# Editing a minibinder against citrate lyase subunit beta

The target was citrate lyase subunit beta from Pseudomonadota.

Target sequence: MNTILRSLLFVPGSRPERFEKALGAGADLVCIDLEDAVLPNDKDSARDAVLKCVHQTQSLCVRINPVGSDAGEKDLQAFANAPLAPEVVMLAKCESAEDVLHAQRVIGNTSTRFLPLIETLKGVENAYQIASASKQVKHIMFGGADMASELRCDFSYQPLLFVRSQLVFAAAKANVGLIDVPFVDIKNEAGLVDETYKIKALGFSGKAAIHPCQIPVIHQTFMPTAEQIAYAEQVMAAVEGPDAGVVVVNNKMVDRPIILACQRILALVSNTSSNP

Starting binder sequence: MSQAERELARLRRELAEYQRMYEEDAKKWAGVEYDDNDMGPDDPPWREYALEFVMIYYRKLIGSLEKYLA

Here is the predicted structure of the unmutated complex.
């Protein structure tokens, strides 16, 4: 299945009139939120609206309420009872491998993916176990606002760097993607560019968005440059098969790690075409 | 005043400013229809949407500091 996830656009589950526009906004994945963006009294109606949307298209993510909470168990049961489950279920405040396995057991199919949201100190402590809990986990996500609150630090890049780095390590060890928290200074495009570049350099594979205007910036930052693509094409043209020995391209030695990196670049370009 | 108390005061001011922006955008676009091509960075319906998430994040940060200072 498609594992490319450069951008994830959040939509409040209480705004069903926005679902169709959001699905057309160009993000790699749209996430309809049943958790923080939905007041307690509105959660049942938002859940019903999401089920109707999933019935029309499965190609979306739904952020459910925390596993084990009353609302979270209702969310899971609704998808278990429905004819169709969403392609991705985001697990708010995920704190253990058991949270993942419980959601997997209740939903009960092998095609749904899980996207654990790591946003508590306990979740960070267990991040590798969460990320590796099931083959149905393809990405984890960092929840920076909740983490800044628990650490009592600024919600910004530098104070959260230690936590971000720990999640990069856990995600890499589990061989899963890692999605960063939305950039909330919505008028500051330069800040979005800067933060997105920094988390890409750190090892993140994508970033959440809260407005469609953020999507092109996120996509441009995560896509390889024309120079990187051209180099990857040169390397692959010079190399026959994955077990080729050391070769030289542009007077530089090319070995297996470089070949693998070039293969990832070309796979990304192929999966997103020339129109990201 | 402690550093935590100064930070709480700052967060409350910033939340109030975002709430004002939300209300202003809601009034500006009240009863106005738009199409898919109105989706720019300053489009109030999408700005209002984004501001809901921003205000949620601020309320979480504020609530945590209030509990710490209690």
């Amino acid at each position: 299945m498609n594992t490319i996830l450069r951008s994830l656009l959040f939509v409040p589950g209480s705004r069903p009139e926005r679902f169709e526009k959001a699905l057309g906004a160009g993000a790699d994945l749209v996430c309809i939120d049943l958790e923080d963006a939905v007041l307690p009294n509105d959660k049942d109606s938002a859940r019903d609206a999401v089920l109707k949307c999933v019935h029309q298209t499965q190609s979306l993510c739904v952020r459910i309420n925390p596993v084990g909470s009353d609302a979270g168990e209702k969310d899971l049961q609704a998808f278990a009872n429905a004819p169709l489950a969403p392609e991705v279920v985001m697990l708010a405040k995920c704190e253990s491998a058991e949270d993942v396995l419980h959601a997997q057991r209740v939903i009960g199919n092998t095609s749904t993916r899980f996207l654990p949201l790591i946003e508590t100190l306990k979740g960070v402590e267990n991040a590798y176990q969460i990320a590796s809990a099931s083959k149905q986990v393809k990405h984890i996500m960092f929840g920076g606002a909740d983490m800044a609150s628990e650490l009592r630090c600024d919600f910004s890049y530098q104070p959260l760097l230690f936590v971000r780095s720990q999640l990069v390590f856990a995600a890499a060890k589990a061989n899963v993607g890692l999605i960063d928290v939305p950039f909330v200074d919505i008028k500051n495009e330069a800040g979005l560019v800067d933060e997105t570049y920094k988390i890409k350099a750190l090892g993140f594979s994508g970033k959440a968005a809260i407005h469609p205007c953020q999507i092109p910036v996120i996509h441009q930052t995560f896509m390889p440059t024309a120079e990187q693509i051209a180099y990857a094409e040169q390397v692959m043209a010079a190399v026959e098969g994955p077990d080729a020995g050391v070769v030289v391209v542009n007077n530089k030695m090319v070995d297996r790690p470089i070949i693998l990196a070039c293969q990832r670049i070309l796979a990304l370009v192929s999966n997103t075409s020339s129109n990201p | 005043m402690s550093q935590a108390e100064r930070e709480l005061a700052r967060l409350r001011r910033e939340l109030a400013e975002y709430q004002r922006m939300y209300e202003e955008d809601a009034k500006k676009w009240a009863g106005v229809e738009y199409d898919d091509n109105d989706m720019g960075p300053d489009d109030p319906p999408w700005r209002e949407y984004a501001l809901e998430f921003v205000m949620i994040y601020y309320r979480k940060l504020i609530g945590s500091l209030e509990k710490y200072l209690a």

All structures and binding outcomes here came from computed predictions, not measurements.

## 1. P41→I + E52→Q + I56→S

This variant badly underperformed the starting design in silico. In that design, binder P41 lay against target C213, E52 paired with target R15, and I56 covered target D36 and A37. The variant could not be placed reliably on the target, so its contacts were unknown and no single edit could be blamed.

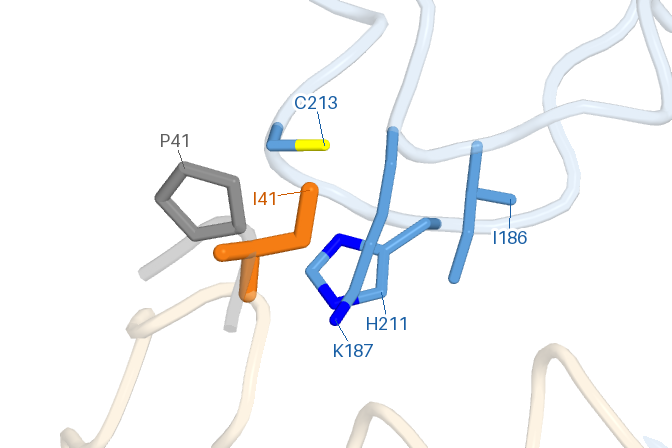
P41→I near target I186, K187, H211 and C213, with the old side chain gray, the new one orange and target residues blue. The close-ups each come from a single predicted structure, whose polar contacts are dashed; a bond that most other predictions lack is treated as absent in the text.

## 2. F53→Y

The predicted effect of F53→Y was positive, and the variant became the incumbent. The phenylalanine had sat among target F10, V11, P12, A37 and I210. Tyrosine kept most of that packing and hydrogen-bonded to target D33. Its hydroxyl probably suited a greasy pocket with a carboxylate at the edge.

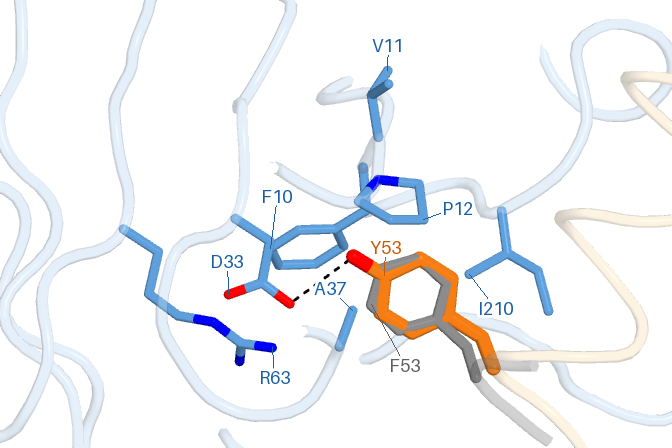
F53→Y among target F10, V11, P12, D33, A37, R63 and I210.

## 3. W46→D + Y49→I + Y57→F

Together these second-helix edits outperformed the incumbent in silico and were carried forward. Binder D46 gave up the tryptophan's contacts with target L9 and A22, stayed against H211 and P212, and formed a salt bridge with K21. Binder I49 still met target P12, R15 and R18, without the tyrosine's hydrogen bonds. Binder F57 kept the packing against target A145, F155, P182 and V184. The new charge pair may have helped, but it was not tested alone.

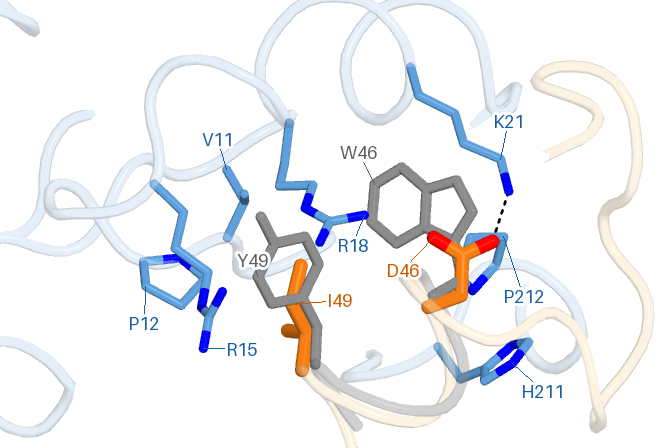
W46→D and Y49→I beside target P12, R15, R18, K21, H211 and P212.

## 4. V54→F + I56→N + Y68→D

The predicted effect was strongly negative. Binder F54 reached beyond target V184 to D185, while N56 only grazed target D36, where isoleucine had covered both D36 and A37. A new salt bridge from binder D68 to target R152 did not rescue the variant. Extra bulk at 54 and lost nonpolar cover at 56 were both plausible causes.

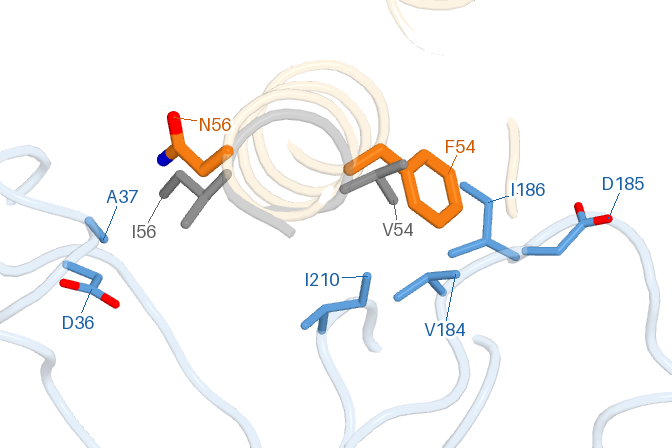
V54→F and I56→N with target D36, A37, V184 and D185.

## 5. D46→L + E48→Y + A50→K

In silico, this combination underperformed by a wide margin. It removed the carboxylates that paired binder D46 with target K21 and binder E48 with target R15 and R18. It also put a long, charged side chain where alanine had nestled against target I186, I210 and H211. No dependable bound arrangement emerged, so a poor fit there remained conjecture.

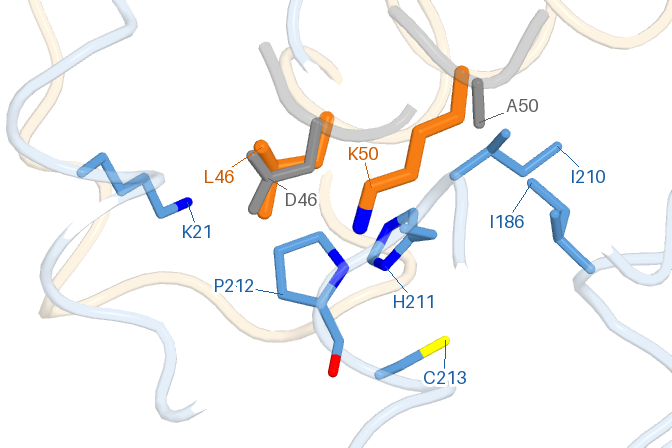
A50→K and D46→L, overlaid on the earlier design's pose, near target K21, I186, I210, H211 and P212.

## 6. D38→Q

D38→Q had a neutral predicted effect and was not kept. This binder loop residue made a backbone hydrogen bond to target K21 both before and after, which probably explained the indifference to its side chain. Nearby, binder M39 and G40 lost contacts, while L51 gained one with target I186.

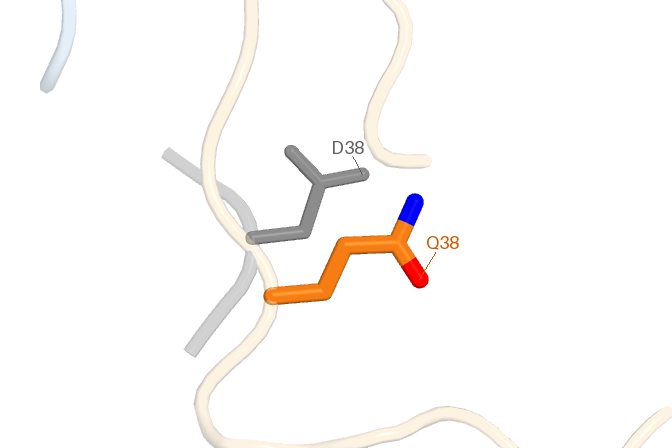
D38→Q, with no target residue near enough to be drawn.

## 7. M39→Q + V54→F + I56→V

This variant heavily underperformed the incumbent in silico. Binder M39 had touched target K21, A25 and P212, and glutamine kept only P212. Binder F54 spread from target V184 onto D185 and I210, and the shorter V56 lost target A37. Variant 4 had shared both the phenylalanine and the loss of A37, so either could have been responsible.

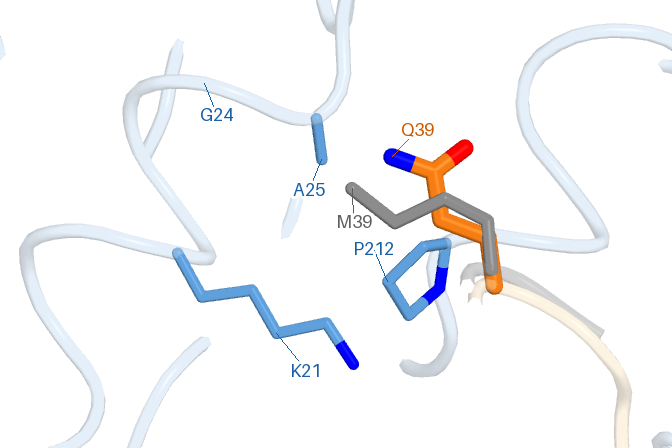
M39→Q next to target K21, G24, A25 and P212.

## 8. E52→K + Y53→N + I56→Y

A large negative predicted effect followed these edits. Binder K52 lost the glutamate's salt bridge to target R15, N53 merely brushed target I210 in the pocket the tyrosine had filled, and Y56 met target D36 but not A37. The whole binder shifted, giving up loop contacts too. Emptying the pocket was a likely contributor.

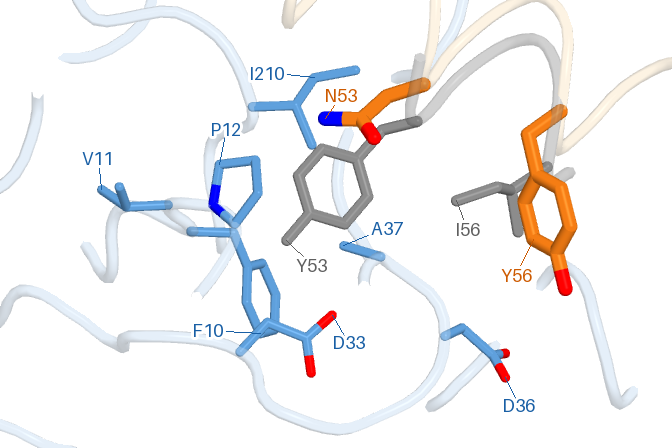
Y53→N and I56→Y among target F10, P12, D33, D36, A37 and I210.

## 9. E48→I

E48→I ran level with the incumbent in silico and was set aside. The glutamate's salt bridges to target R15 and R18 gave way to a glancing contact with R15. Binder D43 and D46 picked up target R18, suggesting that neighbouring acids could stand in for one another.

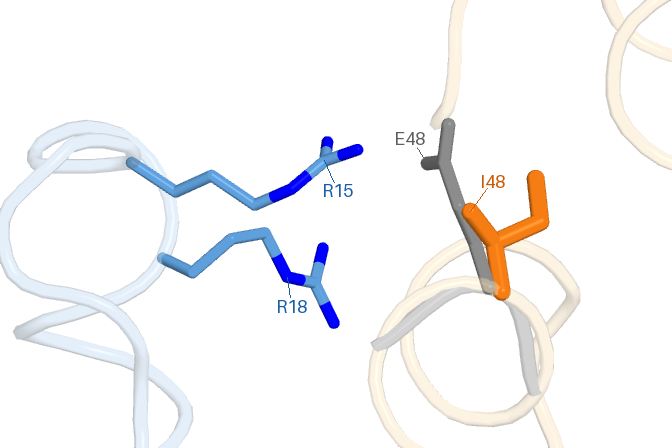
E48→I beside target R15 and R18.

## 10. F57→I

The prediction was essentially unchanged by F57→I, so the incumbent stayed. Isoleucine lost target P182 but still packed against A145, F155 and V184. This patch appeared to accept a hydrophobic side chain with or without a ring.

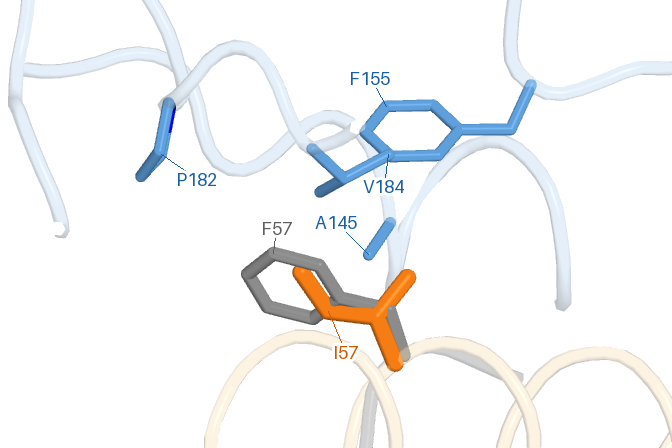
F57→I with target A145, F155, P182 and V184.

## 11. D43→H

With D43→H, the variant outperformed the incumbent in silico and replaced it. The aspartate's salt bridge to target K21 was lost, and histidine only skimmed R18 and K21, so its own contacts did not explain the gain. The benefit may have been indirect, since the binder's D36 now paired with both of those basic residues.

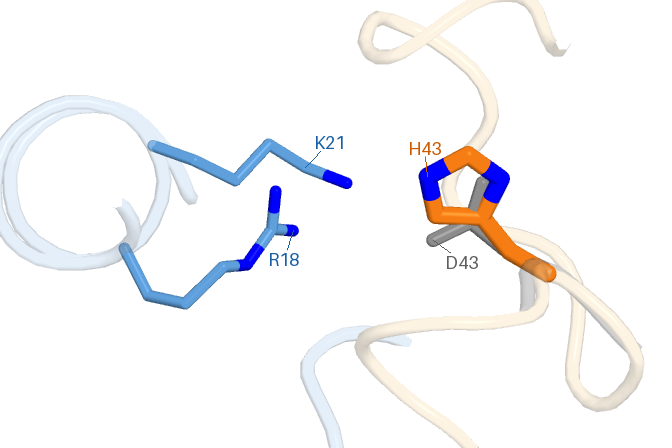
D43→H near target R18 and K21.

## 12. D46→G + A50→L + L65→K

Here the predicted effect was sharply negative. Glycine at binder position 46 gave up salt bridges to target R18 and K21 and most of the packing on H211 and P212. Binder L50 met target I186, I210 and H211, as alanine had, and position 65 remained marginal. Lost charge pairing or crowding at 50 could have accounted for the drop.

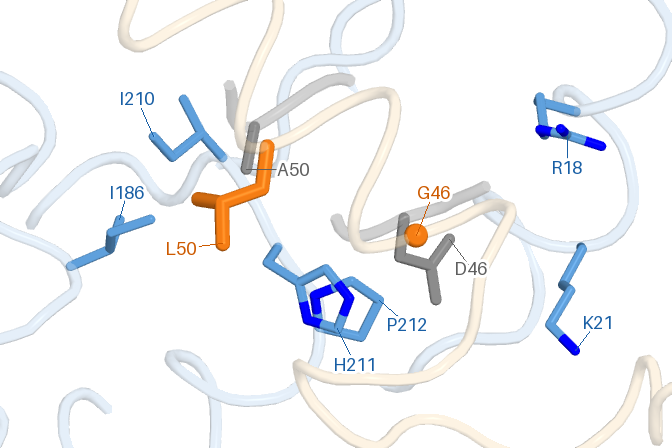
A50→L and D46→G with target R18, K21, I186, I210, H211 and P212.

## 13. Y53→L

On its own, Y53→L greatly underperformed in silico. Leucine kept target I210 but lost F10, P12, A37 and the hydrogen bond to D33. Hydrophobicity alone was apparently insufficient: the pocket seemed to need the reach and flat face of an aromatic ring.

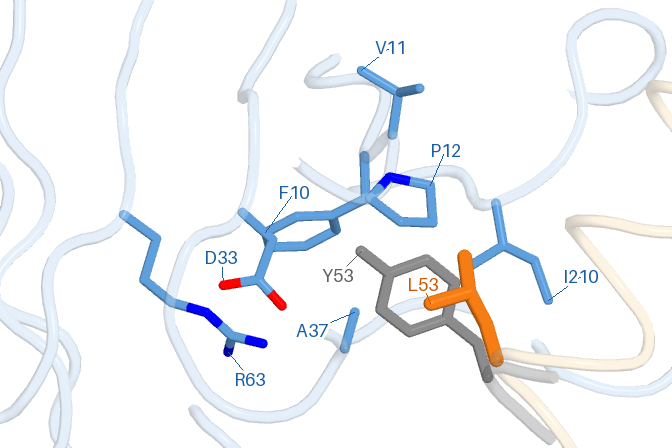
Y53→L among target F10, P12, D33, A37 and I210.

## 14. R10→K + E52→K + Y53→F

The net predicted effect was neutral, and the incumbent remained. Binder K10 lost a faint contact with target D154, and K52 replaced the salt bridge to target R15 with a nearby like charge. Binder F53 filled the pocket without bonding to target D33. The ring therefore seemed more important than either its hydroxyl or the charge at 52, although the contacts did not explain why undoing variant 2 cost nothing evident here.

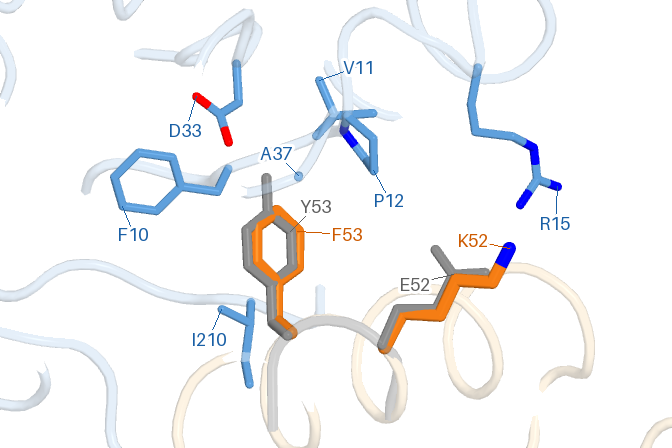
Y53→F and E52→K beside target F10, P12, R15, D33, A37 and I210.

## 15. E7→K + F57→L + S64→G

These edits had a positive predicted effect and were carried forward. On the binder's first helix, E7 had sat near the like-charged target D154; lysine formed a salt bridge with it and hydrogen-bonded to the backbone of target R152. Binder L57 held target A145, F155 and V184, while G64 lost the serine's hydrogen bond to target S149. Turning repulsion into attraction was the likeliest benefit, though no variant isolated it.

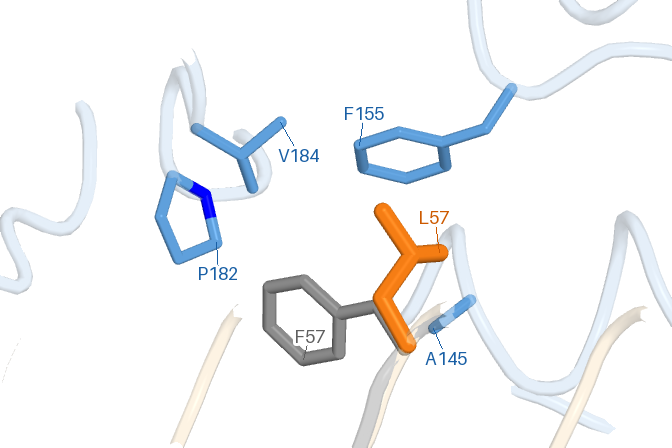
F57→L with target A145, F155, P182 and V184.

## 16. P45→D + A50→M + V54→K

The variant underperformed severely in silico. Binder D45 lost the proline's packing on target R18, and M50 kept target I186 but lost I210 and H211. Binder K54 lay against target V184 and now D185 as well. Longer side chains at 50 and 54 may have kept the helix from seating closely.

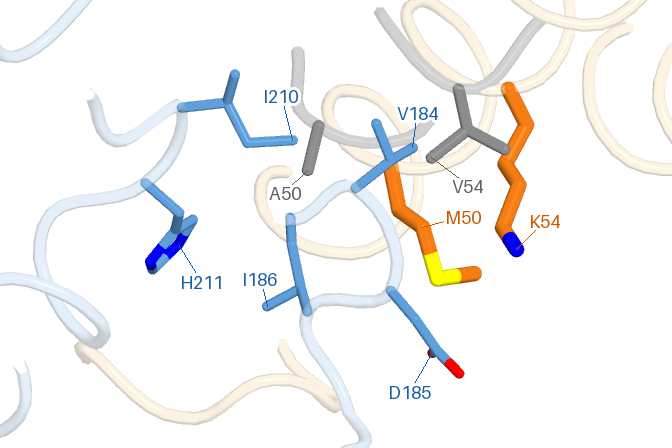
A50→M and V54→K near target V184, D185, I186, I210 and H211.

## The final design and what the target wants

Variant 15 was the best overall and far outperformed the start in silico, carrying E7→K + D43→H + W46→D + Y49→I + F53→Y + Y57→L + S64→G.

Final sequence: MSQAERKLARLRRELAEYQRMYEEDAKKWAGVEYDDNDMGPDHPPDREIALEYVMILYRKLIGGLEKYLA

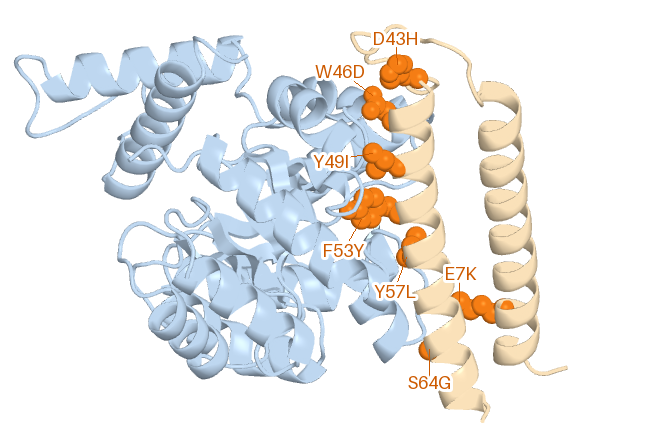
The final complex, with the target pale blue, the binder pale orange and side chains that differ from the start as orange spheres.

The predictions favored an interface carried by the binder's second helix. The clearest preference was for an aromatic ring at 53, among target F10, P12, A37 and I210, ideally a tyrosine reaching D33. Binder position 57 accepted aromatic or aliphatic hydrophobes. Small A50, compact V54 and nonpolar I56 looked best retained, since every variant altering them fared far worse, though always with other edits present.

The predictions also favored complementary charge: acids at binder 36 and 46 facing target R18 and K21, and lysine at binder 7 facing target D154, although none was tested alone. Not every salt bridge counted, as binder 48 and 52 could lose theirs and 43 did better as histidine. The changes to avoid were removing the ring at 53 and, less certainly, enlarging 50 or 54, replacing I56, or stripping the acid from 46.